Side-chain swaps in a nanobody against a BRCT domain of human microcephalin

The site on this BRCT domain of human microcephalin posed a mixed chemical problem. Its helices carried aliphatic side chains among charged ones, and the adjoining loops presented polar backbone, so a nanobody had to cover nonpolar surface without leaving buried polar groups unpaired. All structures and binding effects described here were computed, and only experiments could confirm them.

Target sequence: YRGTLFADQPAMFVSPASSPPVAKLCELVHLCGGRVSQVPRQASIVIGPYSGKKKATVKYLSEKWVLDSITQHKVCAPENYLL

Starting nanobody sequence: QVQLVESGGGMVQPGGSLRLSCAASGFGSGTLAMSWVRRAPGKGPEWVSSIFPLVDFTLYADSVKGRFTISRDNAKNTLYLQMNSLKPEDTALYYCAKNSVTPSGLRLDWGQGTQVTVSS

Predicted structure:
């Protein structure tokens, strides 16, 4: 079963270098109703360290955005988590 | 129904230690996170620490880093907070919180709190 916390969020790409590890963080996103893209170019949000060319239309956020949104039971403001 | 019961609070002198416990019970559900949140006299809630069992990850507020340790015993379904080097400003009612995934969605449950008093 899946929650709805991230249901209204655009697709996310989780960095392979994320901490917590990418596979587990993707599982948390899925359990909370989020969508995970397998490639960064199909995502409007990138979670964790990203060494590629950044786009102005994409938000690059700390893993803490996911974790704090879960504990606070609401989607946290992304501007506080920009990398 | 999820029930959370905190214990282990008490009165201690500055520099002392306490270990808080939070016993969780209720119907089976996936645990996303468990947290400690405290409420000092005349203040609103302050997040202290969280553990995310699925990802084996912990987070701490800056004010407690290096002094407090969150941990969990899965077999006993119990959350702990080891508090060392306690200061008067740590005086507060400490609540346990649990974020779960259930068939009906995500839920947040709270305990009733346990009092910690740090004074000379």
């Amino acid at each position: 079963y899946r929650g709805t916390l991230f249901a209204d969020q655009p697709a996310m790409f989780v960095s392979p270098a994320s901490s917590p590890p990418v596979a587990k963080l993707c599982e948390l996103v899925h359990l909370c109703g989020g969508r995970v893209s397998q490639v960064p170019r199909q995502a409007s949000i990138v979670i964790g360290p990203y060494s590629g060319k950044k786009k102005a239309t994409v938000k690059y956020l700390s893993e803490k955005w996911v974790l704090d949104s879960i504990t606070q039971h609401k989607v946290c403001a992304p501007e506080n988590y920009l990398l | 129904q999820v029930q959370l019961v905190e214990s282990g609070g008490g009165m201690v002198q500055p520099g002392g230690s306490l270990r808080l416990s939070c016993a969780a019970s209720g119907f089976g559900s996936g645990t996303l996170a468990m947290s400690w949140v405290r409420r000092a006299p005349g203040k609103g809630p302050e997040w202290v620490s969280s553990i995310f069992p699925l990802v084996d990850f912990t987070l701490y507020a800056d004010s407690v880093k290096g002094r407090f340790t969150i941990s969990r015993d899965n077999a006993k379904n119990t959350l702990y907070l080891q508090m060392n080097s306690l200061k008067p400003e740590d005086t507060a009612l400490y609540y346990c919180a649990k974020n779960s995934v259930t068939p009906s969605g995500l839920r947040l449950d709270w305990g009733q709190g346990t009092q910690v008093t740090v004074s000379s």

Residues were numbered sequentially along each chain, without an antibody numbering scheme. In the starting model, binder F52, L54, V55, F57 and L59 of CDR2 covered a largely helical surface that included target L28, L67 and I70, while L32 of CDR1 lay against target L31, C32 and I70. In CDR3, N99 hydrogen-bonded to the backbone of target I70, L106 met target G3, L5 and C32, and L108 met target H73. Each round was built on and compared with the best design so far, called the reference.

Round 1 combined F57S in CDR2 with V101L and L106E in CDR3, and was predicted to strengthen binding. Binder E106 lay along target G3, T4 and L5 and accepted hydrogen bonds from the backbone of T4 and L5, which a leucine side chain cannot do. Binder L101 reached target Y1, R2 and L31, where the shorter valine had only grazed Y1. Serine at 57 gave up the aromatic ring's packing against target S19, P20 and L67, but neighbouring binder D56 gained a salt bridge to target K24. The new interactions plausibly outweighed the lost ones, although no single swap could be credited. All three entered the reference.

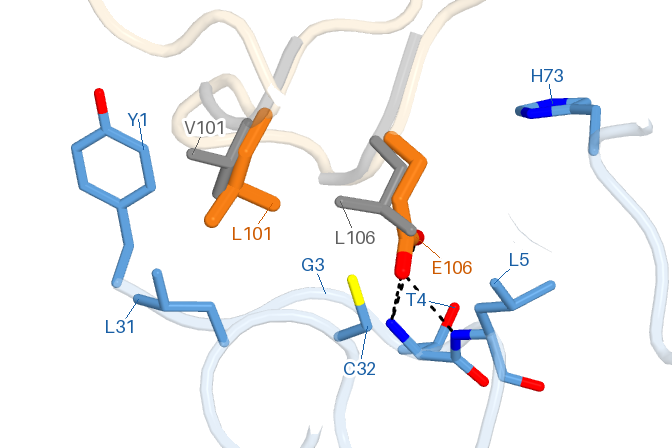
L106E and V101L near target Y1, G3, T4, L5 and L31, with old side chains in gray, new ones in orange and target residues in blue. Only one of the repeated predictions is pictured each time, with dashes for its possible hydrogen bonds; a bond that most other predictions lack is treated as absent in the text.

Round 2 made the CDR2 swap F52M, which was predicted to weaken binding. Methionine met the same target residues as phenylalanine, L67, I70 and T71, but the salt bridge from binder D56 disappeared and binder N99 no longer packed against target I70. A flexible chain may have supported the surrounding interface less well than a rigid ring. F52 was retained.

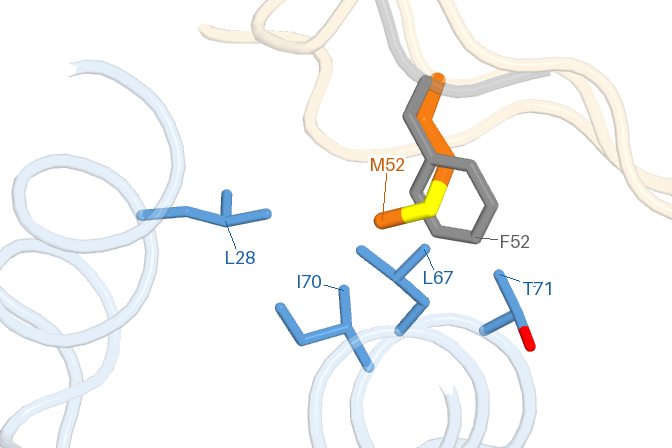
F52M beside target L28, L67, I70 and T71.

In round 3, N99Q in CDR3 weakened predicted binding. Glutamine kept the hydrogen bond to the backbone of target I70 and also bonded to that of T71, yet binder L32 lost target I70 and binder D56 lost its salt bridge. The extra methylene may have been accommodated at the expense of contacts elsewhere, and the reference stood.

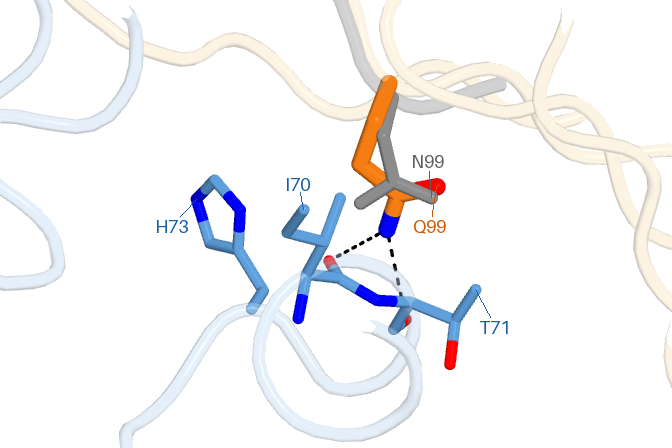
N99Q with target I70, T71 and H73.

Round 4 introduced L54W in CDR2 and was predicted to weaken binding greatly. Leucine had rested on target L28 in a helix, whereas the tryptophan variant could not be placed reliably on the target. The indole was probably too bulky for that position, although no dependable contacts were available to show this. The swap was dropped.

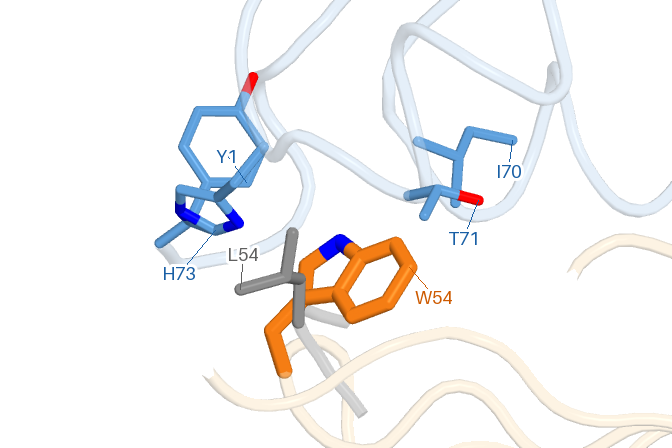
L54W, with the old binder laid onto the new pose and target Y1, I70, T71 and H73 drawn.

Round 5 joined F52E in CDR2 to L101M and R107Q in CDR3, and predicted binding became far weaker. In the reference, binder F52 had covered target L67, I70 and T71, binder L101 had met target Y1, R2 and L31, and binder R107 had only brushed target H73. The variant gave no trustworthy bound arrangement. A carboxylate facing a mostly nonpolar patch was a likely cause, but its effect could not be separated from the other swaps. None was kept.

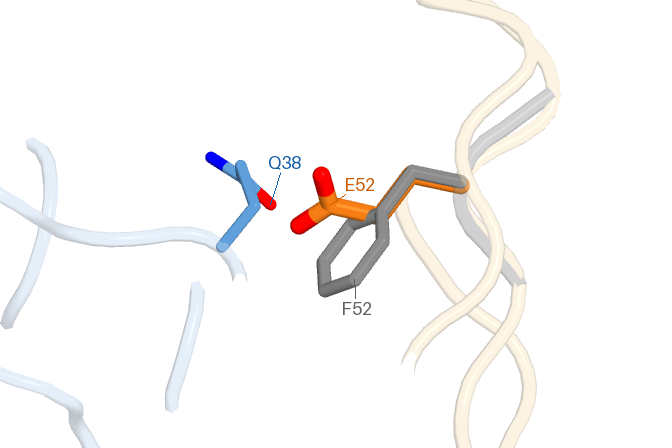
F52E and target Q38, with the old binder superimposed on the new pose.

The CDR2 swap V55Q, in round 6, was predicted to weaken binding severely. Valine had nestled against target P20, K24 and L28, and with glutamine the binding geometry became uncertain. The proline ring, the leucine and the hydrocarbon stem of the lysine presumably suited a compact nonpolar group better than a longer amide. V55 stayed.

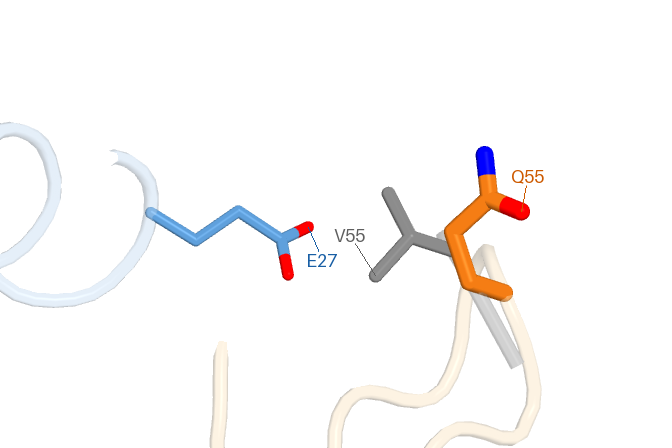
V55Q and target E27, with the old binder overlaid on the new pose.

Round 7 tested L54I in CDR2, which was predicted to strengthen binding. Isoleucine preserved the contact with target L28 and also reached E27 on the same helix. Because the two isomers differ only in branching, the gain suggested a better match of shape at unchanged size, consistent with the poor result for tryptophan. I54 was carried forward.

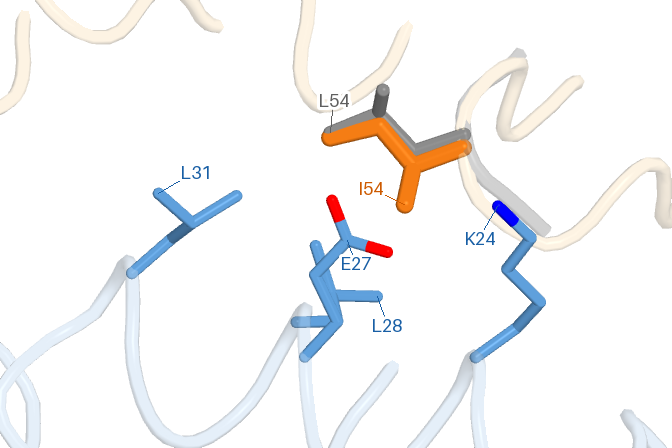
L54I beside target K24, E27, L28 and L31.

Round 8 restored starting residues through I54L, L101V and E106L, a combination predicted to weaken binding. Binder L54 made only glancing contact with the target helix, and binder V101 lost target R2 and scarcely reached L31. Binder L106 still lay against target T4, L5 and C32, but the backbone hydrogen bonds were gone. The result agreed with rounds 1 and 7 without showing which reversal cost most, and the reference was unchanged.

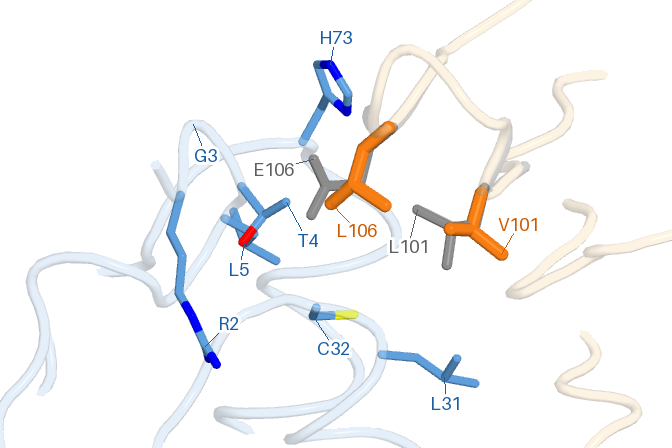
E106L and L101V among target R2, G3, T4, L5, L31 and C32.

With N99R in round 9, modelled binding weakened. Arginine maintained the bond from CDR3 to the backbone of target I70, but its packing shifted from target T71 to H73. Binder L32 lost target I70 and binder E106 lost its packing on target L5, although other contacts formed, including binder W47 with target T71. As with glutamine, a longer side chain seemed to disturb the surrounding fit. Asparagine remained.

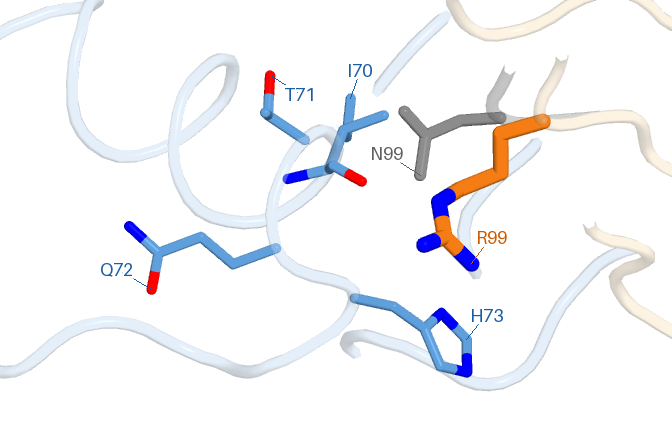
N99R alongside target I70, T71, Q72 and H73.

Round 10 placed T102L in CDR3 and was predicted to weaken binding sharply. Threonine had only skimmed target Y1, yet the leucine variant had no reliable pose. So marginal a contact did not explain the result, and threonine may instead have helped to shape the loop bearing binder L101 and E106. The swap was discarded.

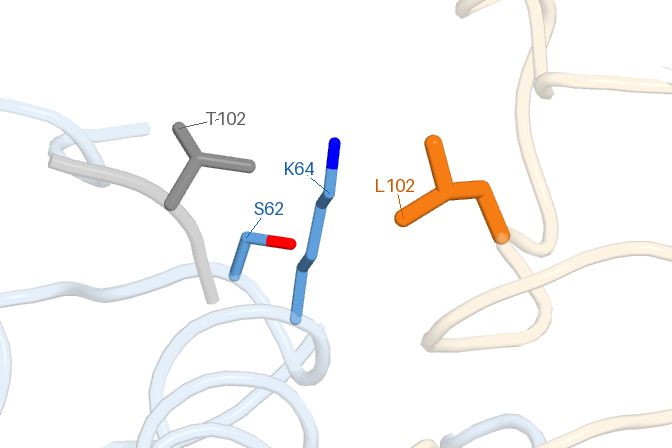
T102L, with target S62 and K64 drawn and the old binder laid onto the new pose.

In round 11, N99T left predicted binding essentially unchanged. Threonine, small and polar like asparagine, kept both the packing and the backbone hydrogen bond at target I70 but no longer lay against T71. New contacts, from binder S29 to target Y1 and from binder E106 to target H73, may have offset this and other losses. The reference kept N99.

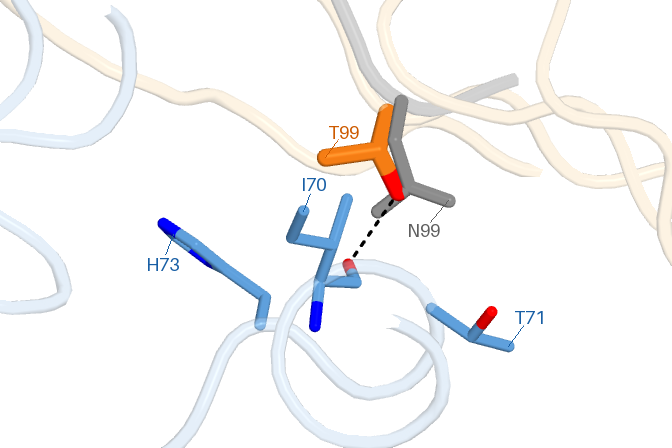
N99T next to target I70, T71 and H73.

Round 12 made F52G, and much weaker binding was predicted. The phenyl ring had sat on target L67 and T71 in the reference, and without it no dependable complex emerged. Glycine removed that nonpolar cover and may also have loosened CDR2. Together with the methionine result, this pointed to a need for a large, rigid side chain, and F52 was kept.

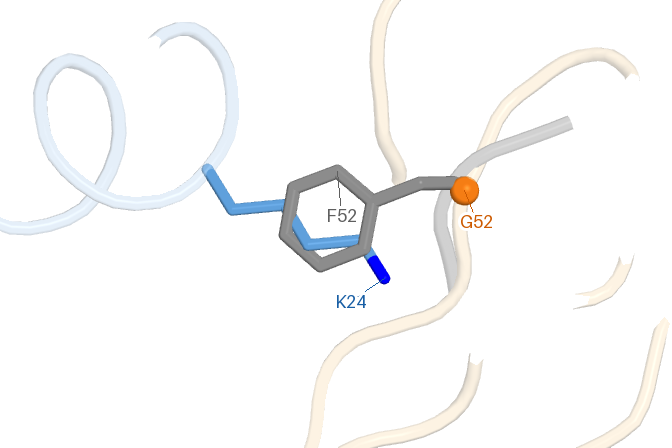
F52G and target K24, with the old binder superimposed on the new pose.

G30N in CDR1, the swap of round 13, was predicted to strengthen binding slightly. Neither residue made a persistent contact with the target, and the only change elsewhere was that binder I54 lost target E27. The contacts therefore did not account for the small gain. N30 joined the reference.

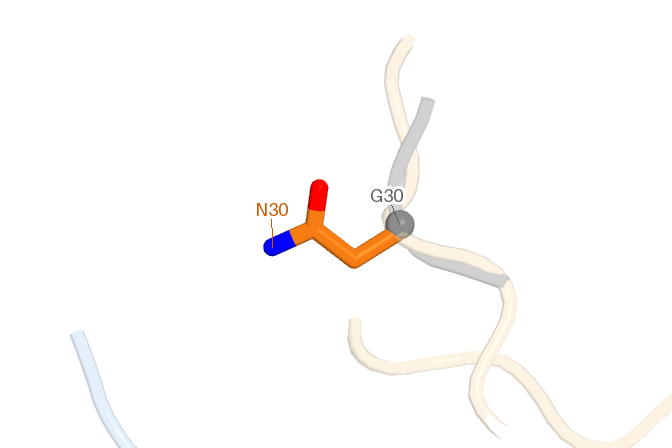
G30N, with no target residue close enough to be drawn.

Round 14 tried N99H in CDR3, which was predicted to weaken binding. Histidine bonded to the backbone of target I70 and T71, as asparagine did in this reference, and also reached target H73. Despite further gains, including a hydrogen bond from binder S50 to target T71, binder L32 lost target I70 and binder F52 lost target T71. Those losses had also accompanied the neutral threonine swap, so side-chain size offered a more consistent explanation than any particular contact. Histidine was not adopted.

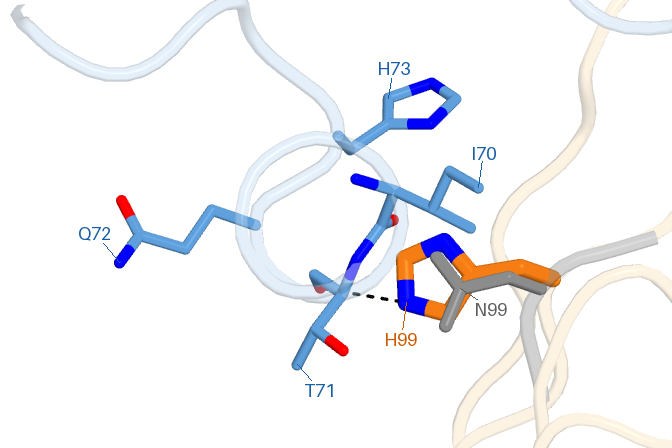
N99H with target I70, T71, Q72 and H73.

The best design overall was the reference from round 13. It carried G30N, L54I, F57S, V101L and L106E, and was predicted to bind far more strongly than the starting nanobody, with a confidently modelled interface.

Final nanobody sequence: QVQLVESGGGMVQPGGSLRLSCAASGFGSNTLAMSWVRRAPGKGPEWVSSIFPIVDSTLYADSVKGRFTISRDNAKNTLYLQMNSLKPEDTALYYCAKNSLTPSGERLDWGQGTQVTVSS

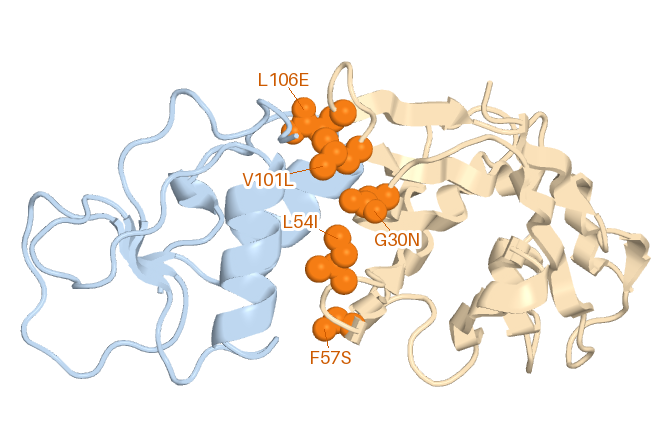
The whole final complex, with the target in pale blue, the binder in pale orange and side chains that differ from the start as orange spheres.

Taken together, the predictions favored closely fitted nonpolar side chains over the target helices. These were an aromatic ring at binder 52 against target L67 and T71, isoleucine at 54 against target L28, and a compact valine at 55 among target P20, K24, L25 and L28, flanked by binder L32, L59 and L108. Where the target offered backbone, they favored polar partners: a small hydrogen-bond donor, asparagine or threonine, at binder 99 for target I70, and glutamate at 106 for target T4 and L5. Support for that glutamate, for leucine at 101 against target Y1 and L31, and for serine at 57 came only from combined swaps. The changes to avoid in the binder, on these predictions, were loss of the ring at 52, great bulk at 54, a longer polar chain at 55, side chains larger than asparagine at 99, and leucine in place of T102.